User: The target is a peptidyl-tRNA hydrolase from Neocallimastigaceae: MEISLQSIVLFSVLTFTISYFAFNGTSNKKEINSNEEVIIKSKASKLNIVIRGDAKIDKQRLIKLATQSTLAAIDTASQYNPQVYRRWSREGQPKVTLKCPDENEMNNLIKSAKKYKVHVQSINDKTTNKPLILAVGPDYQDKVNMITGHLKLF

The starting nanobody is: QVQLQESGGGLVQPGGSLRLSCAASGSFFSKYNMGWYRQDPGKGRELVALISSIGDTYYAGSVKGRFTISRDNAKNTVYLEMSSLKPEDTAVYYCNAWTFDSSDGRRQFWGQGTQVTVSS

In silico complex, binder last:
């Protein structure tokens, strides 16, 4: 494979173009940023309820657990992230339900939430202590998307 | 069930320091959010500090900057490092644990308390 000076020049032009669009954005910085912090493009917020897709849960129990997960998020997030929690609550409490394939991915989401400083609260199986549902947020959607944006809707 | 046992209380001079410990018995300590509360005789319990199962913390305004909450999941223990102690910090300090499970919803447990007395 060959590497050309054209590739290096295109990379440089692309970085200038990205900066230009970020400067002309309406209310947001572009999501392209070299640091670890999440760029907040808007102050919209959401709560993402992540459900283990591999857990065999009937519909009645699942509805109960999703409701409990929302209550658990309210119980904890109002204390640990009150500013964004109050904004989310004021703006109609937008919620999304997502599917997570297994316990390993659930644990990866928890690690990602610590990295991006998003509060999470799990509902754990009483017997095994394994997380069945994870409430991510409420927090700015740009931060929540960094954690859960790869997951499919439930 | 979770049983909680506080220790480390005692008599200390103003400006001094104490370290409270709360040892938890039972399984699954890592799933619990933990907290410290304090109570004067005849008053309700006042929140002091919280630490979530994933390490997020909260402090009451009266102790922020002077107290530090931490946890060691390997030892099933939560700590409260208290510095720059004032007579107003005199109280019985209680450990609290709470969690959310698929059957019982929100569950919580309290310790018996440990006395902290700050006086000259």
């Amino acid at each position: 494979m060959e590497i050309s000076l054209q590739s290096i020049v295109l990379f440089s032009v692309l970085t200038f173009t990205i900066s230009y669009f970020a400067f002309n954005g309406t209310s947001n910085k572009k999501e392209i940023n070299s640091n670890e912090e999440v760029i907040i493009k808007s102050k919209a917020s959401k709560l993402n309820i992540v459900i283990r897709g591999d857990a065999k849960i009937d519909k009645q129990r699942l509805i109960k657990l999703a409701t409990q997960s929302t209550l658990a998020a309210i119980d904890t997030a109002s204390q640990y992230n009150p500013q964004v929690y109050r904004r989310w609550s004021r703006e109609g409490q937008p919620k999304v339900t997502l599917k997570c394939p297994d316990e390993n991915e659930m644990n990866n989401l928890i690690k990602s939430a610590k990295k991006y400083k998003v509060h999470v609260q799990s509902i754990n199986d009483k017997t095994t202590n394994k997380p069945l549902i994870l409430a991510v947020g409420p927090d700015y959607q740009d931060k929540v998307n960094m954690i859960t944006g790869h997951l499919k809707l439930f | 069930q979770v049983q909680l046992q506080e220790s480390g209380g005692g008599l200390v001079q103003p400006g001094g320091s104490l370290r409270l410990s709360c040892a938890a018995s039972g399984s699954f300590f890592s799933k619990y959010n933990m907290g410290w509360y304090r109570q004067d005789p005849g008053k309700g319990r006042e929140l002091v500090a919280l630490i979530s199962s994933i390490g997020d913390t909260y402090y009451a305004g009266s102790v922020k900057g002077r107290f530090t909450i931490s946890r060691d999941n390997a030892k099933n223990t939560v700590y409260l490092e208290m510095s720059s102690l004032k007579p107003e910090d005199t109280a019985v300090y209680y450990c609290n644990a709470w969690t959310f499970d698929s059957s019982d919803g929100r569950r919580q447990f309290w310790g018996q308390g440990t006395q902290v007395t700050v006086s000259s």

Where do they meet?

Model: The site spans target helix residues A72, D75, T76, Q79 and Y80, a strand from V120 to N124, and loop residues H119, K126 and N129. The nanobody's CDR2 covers Y80, CDR3 lies along the strand, and CDR1 reaches N129. Numbering is sequential along each chain, not an antibody scheme. All structures and shifts in binding here are computed, not measured.

User: What does D101K do to the starting nanobody?

Model: D101, in CDR3, rests against target K126. Predicted affinity is far lower with lysine, and no reliable pose emerges. Repulsion between the lysines may contribute.

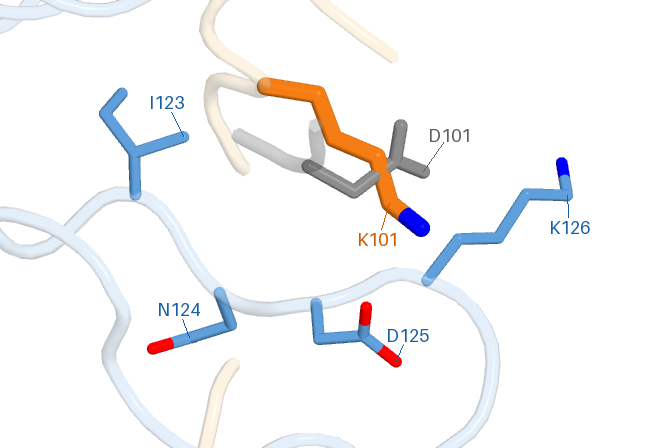
D101K overlaid on the earlier pose near target N124 and K126, with the old side chain gray, the new one orange and target residues blue. The close-ups each come from a single predicted structure, whose polar contacts are dashed; the text goes by what most predictions agree on, which may be fewer bonds.

User: And F28V with R107N?

Model: F28, in CDR1, touches target N129, while R107, in CDR3, sits near the like charge of target K126. The pair is predicted to be very damaging. With no dependable pose, the cause cannot be traced to either change.

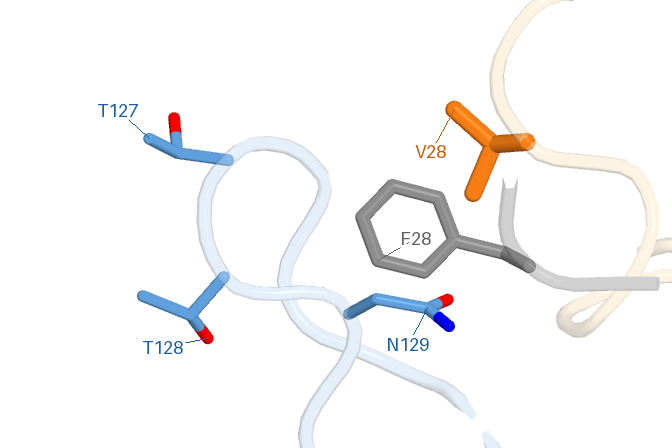
F28V near target T127, T128 and N129.

User: What about I51L with F100Y?

Model: I51, in CDR2, only grazes target Y80. F100, in CDR3, nestles among target A72, D75, T76, Q121 and I123, its backbone hydrogen-bonded to that of N124. Predicted affinity is about unchanged, so neither is kept. L51 remains peripheral, and Y100 preserves the packing while adding a hydrogen bond to target D75.

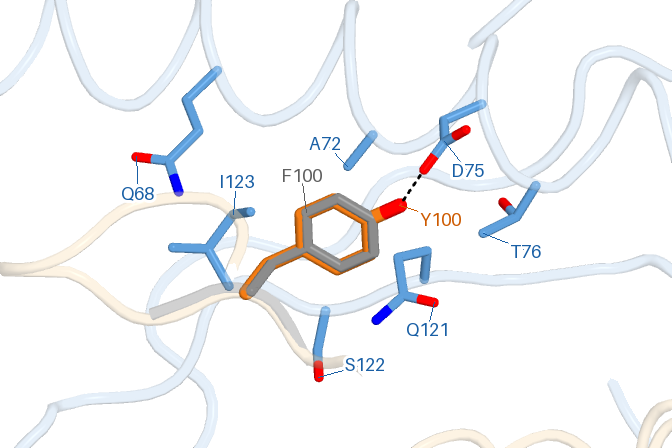
F100Y among target A72, D75, T76, Q121 and I123.

User: How does S103N fare?

Model: S103, in CDR3, leans on target K126. The change is predicted to be tolerated, without gain, and is not adopted. Asparagine makes the same contact, so either small polar residue seems to fit.

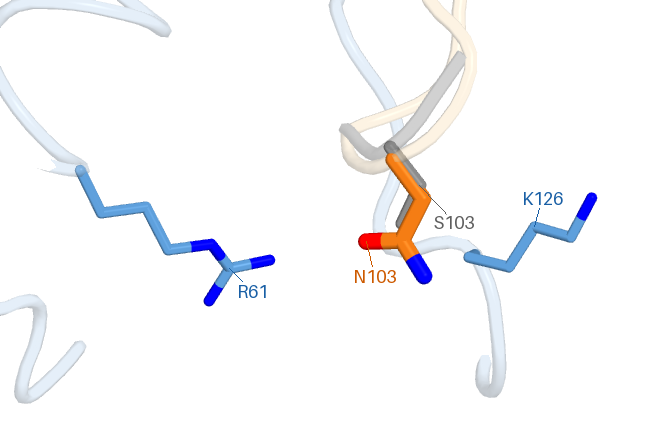
S103N near target R61 and K126, with the old binder overlaid on the new pose.

User: And S52T?

Model: S52, in CDR2, sits against target Y80. The calculation strongly disfavors threonine and yields no trustworthy pose. Its extra methyl may crowd a close fit against the ring.

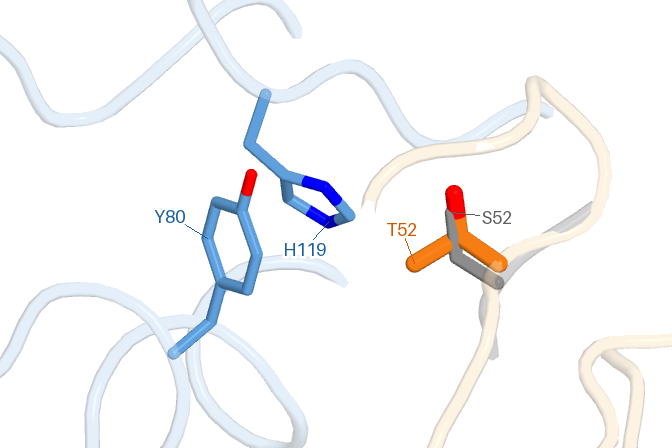
S52T near target Y80 and H119.

User: What happens with L50V and R106I?

Model: L50, in CDR2, contacts target Q79 and Y80, and R106, in CDR3, forms a salt bridge with target D75. The predicted effect is strongly negative, leaving the pose uncertain. Valine has less reach and isoleucine has no charge, so either could be responsible.

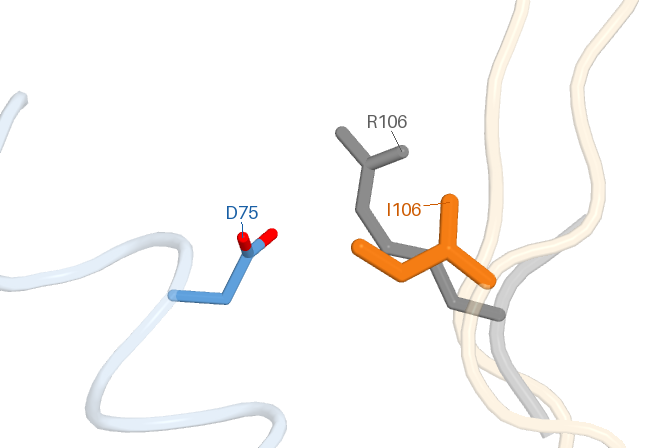
R106I overlaid on the earlier pose beside target D75.

User: And I51L with R106Y?

Model: I51 brushes target Y80, and R106 pairs with target D75. This variant is expected to hurt badly and has no settled pose. Since I51L appeared in a tolerated variant, losing the salt bridge is the likelier cause.

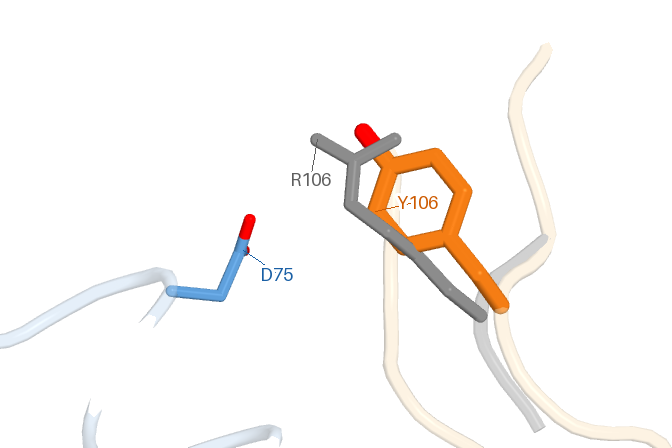
R106Y overlaid on the earlier pose beside target D75.

User: What of F100P with S102L?

Model: F100 lies between the target's helix and strand. S102 hydrogen-bonds to target R61 and the backbones of N124 and K126. Predicted affinity falls sharply, with no credible pose. Proline lacks both the aromatic ring and a backbone NH, and leucine lacks serine's hydroxyl, so both changes may matter.

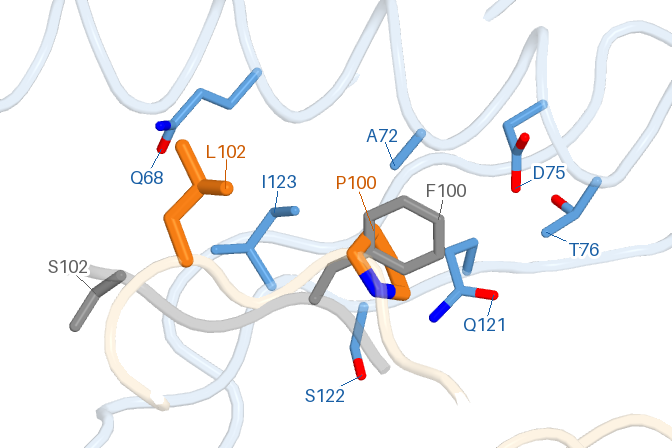
F100P and S102L overlaid on the earlier pose, with target D75, T76, Q121 and I123.

User: What does D101S do?

Model: It replaces the aspartate touching target K126, and is predicted to be highly damaging. No pose is convincing. Serine is neutral, so repulsion alone cannot explain this position's sensitivity.

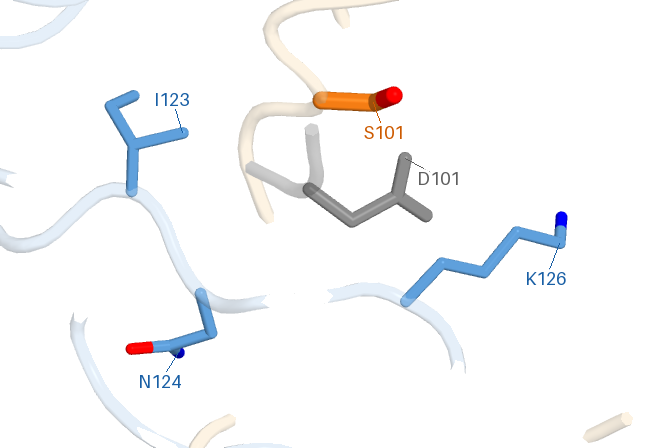
D101S overlaid on the earlier pose near target I123, N124 and K126.

User: And D101G?

Model: This removes that side chain beside target K126 altogether. Predicted affinity is much lower, again without a reliable pose. Lysine, serine and glycine all lack the carboxylate, which may complement K126 or hold CDR3 in shape.

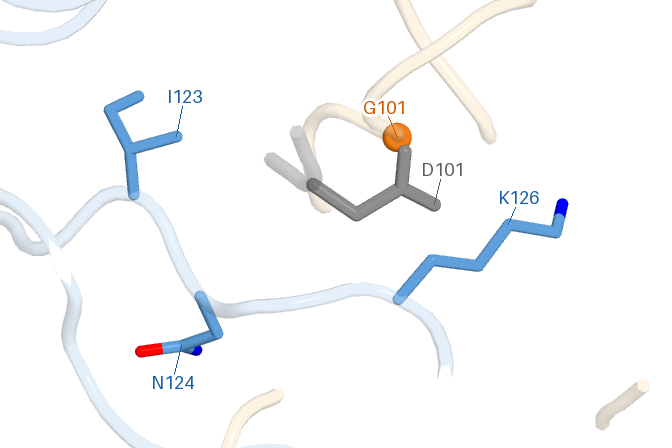
D101G overlaid on the earlier pose near target I123, N124 and K126.

User: How about K31I with F100Y?

Model: K31, in CDR1, touches target N129, and F100 lies between helix and strand. The pair is predicted to be advantageous and becomes the current lead. I31 keeps the N129 contact, and Y100 hydrogen-bonds to target D75. F100Y brought no gain alongside I51L, hinting that K31I matters, perhaps by removing positive charge near a lysine-rich loop. No variant isolates it, however.

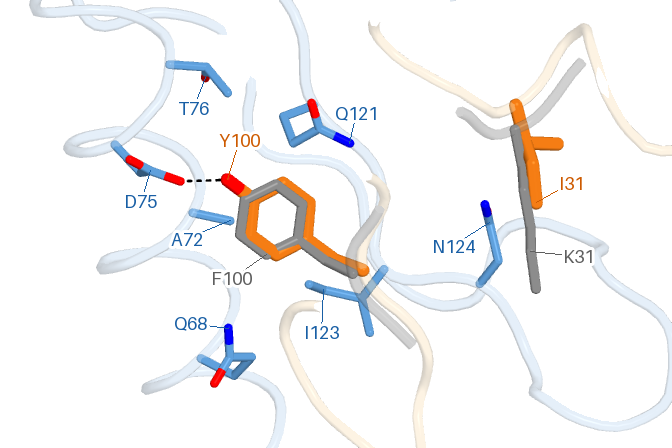
F100Y and K31I, with target D75, T76, Q121, I123 and N124.

User: What do D104T and G105L do to the current lead?

Model: In CDR3, D104 forms a salt bridge with target K126, and G105 skims target Q68. The predicted effect is negative. T104 moves against target K64 and Q68, while L105 still hardly reaches Q68. Binder S102 loses its bond to target R61, and S103 leaves K126, suggesting that the loop tip is displaced.

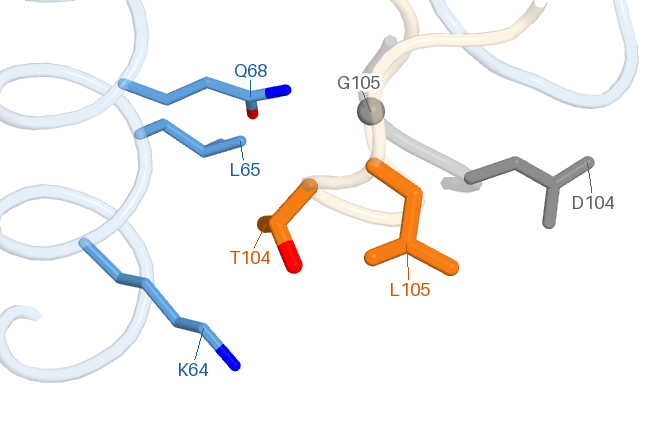
D104T and G105L near target K64, L65 and Q68, with the old binder overlaid on the new pose.

User: And N33Q with Y100F?

Model: N33, in CDR1, hydrogen-bonds to target Q121, and Y100 to target D75. The calculation heavily disfavors the pair. Q33 bonds to target T76, Y80 and Q121, but F100 loses D75 and T76. Binder I31, L50 and S52 also give up contacts. The longer glutamine may unseat its neighbors, though its share of the loss is unclear.

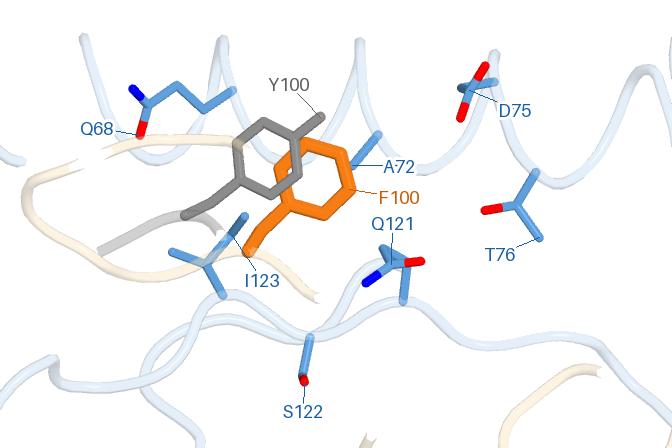
Y100F among target A72, D75, T76, Q121 and I123.

User: What about G105S?

Model: G105 makes only glancing contact with target Q68. Serine is expected to hurt. It finds no lasting partner, and although binder T99 and Y100 gain hydrogen bonds to target N124, the salt bridge from D104 to target K126 disappears. Both variants replacing this glycine lose that bridge, so the turn may need its flexibility.

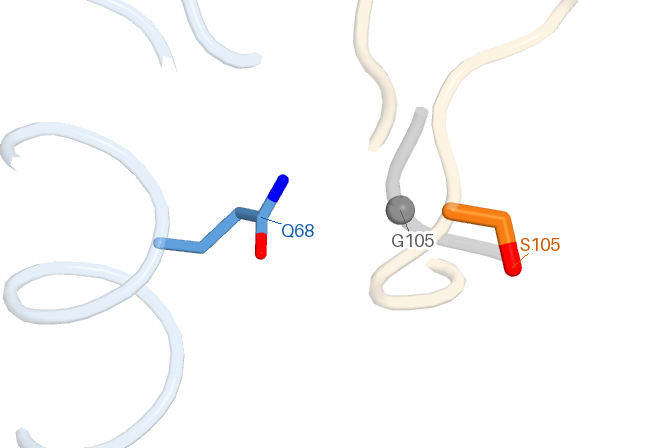
G105S near target Q68.

User: And D56S with Y100S?

Model: D56, in CDR2, touches target Y80 and hydrogen-bonds to H119, while Y100 spans the target's helix and strand. Predicted affinity is far lower, and the pose is unresolved. Serine probably reaches neither set of partners well, but the effects cannot be separated.

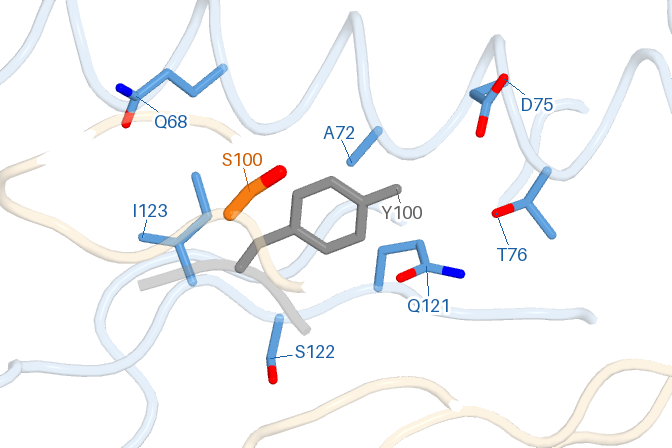
Y100S among target A72, D75, T76, Q121 and I123.

User: What does Y32N do?

Model: Y32, in CDR1, has no persistent target contact. The change is favored by the calculation and joins the current lead. N32 has no such contact either, but its neighbors shift: F29 now meets target N124 and N129, I31 moves from N129 to target I110, and F28 leaves N129. Removing the ring probably lets CDR1 settle differently.

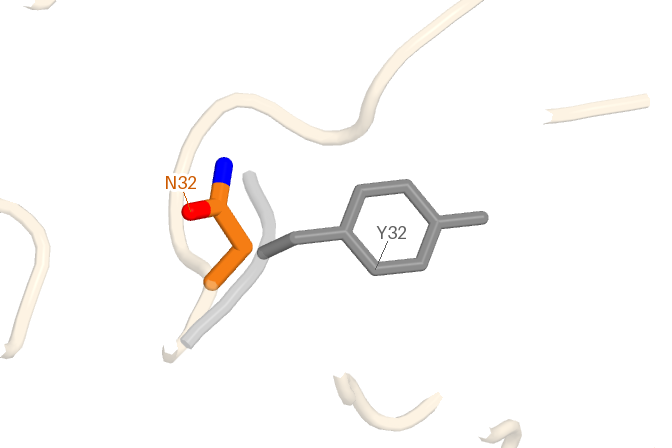
Y32N, with no target residue close enough to draw.

User: And S103N with R107I?

Model: S103 touches target K126, and R107 holds a positive charge near it. The pair is predicted to be tolerated, but no better, so the current lead stands. N103 adds a hydrogen bond to target R61, I107 has no stable contact, and binder D101 gains a salt bridge to K126. These contacts do not explain the lack of gain.

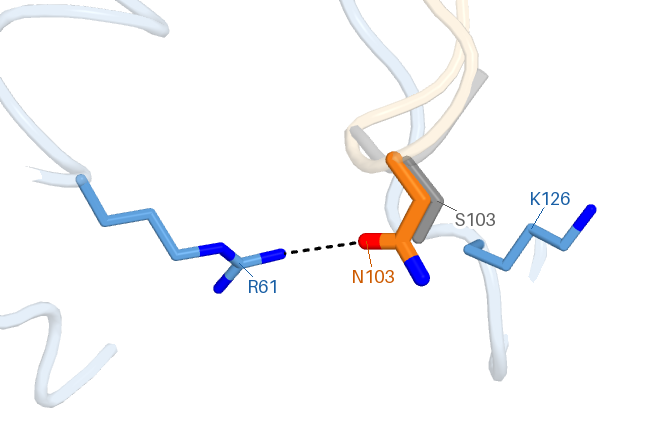
S103N near target R61 and K126.

User: Which design is best overall?

Model: The one carrying K31I, Y32N and F100Y, with a confidently modelled interface and much higher predicted affinity than the start: QVQLQESGGGLVQPGGSLRLSCAASGSFFSINNMGWYRQDPGKGRELVALISSIGDTYYAGSVKGRFTISRDNAKNTVYLEMSSLKPEDTAVYYCNAWTYDSSDGRRQFWGQGTQVTVSS

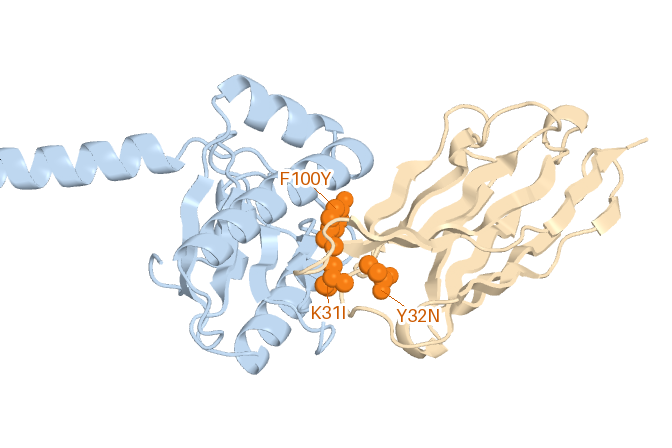
The final complex, with the target pale blue, the binder pale orange and side chains that differ from the start as orange spheres.

User: What does this target want from a binder?

Model: The predictions favor an aromatic residue at binder position 100, between the target's helix and strand, with CDR3 backbone bonds to target N124. They favor complementary charges: D101 and D104 near target K126, and R106 at target D75. S102 supplies hydrogen bonds, and G105 seems to preserve the turn.

Around target Y80, they favor keeping the binder's hydrophobic L50, small S52 and polar N33 and D56. In CDR1, the preferred design has hydrophobic I31 and a smaller, polar N32. Binder positions 51 and 103 appear to accept conservative changes.

They argue against removing those charges, enlarging positions 52 or 105, or dropping the ring at 100. Extra hydrogen bonds do not by themselves raise predicted affinity, especially when neighboring contacts are lost.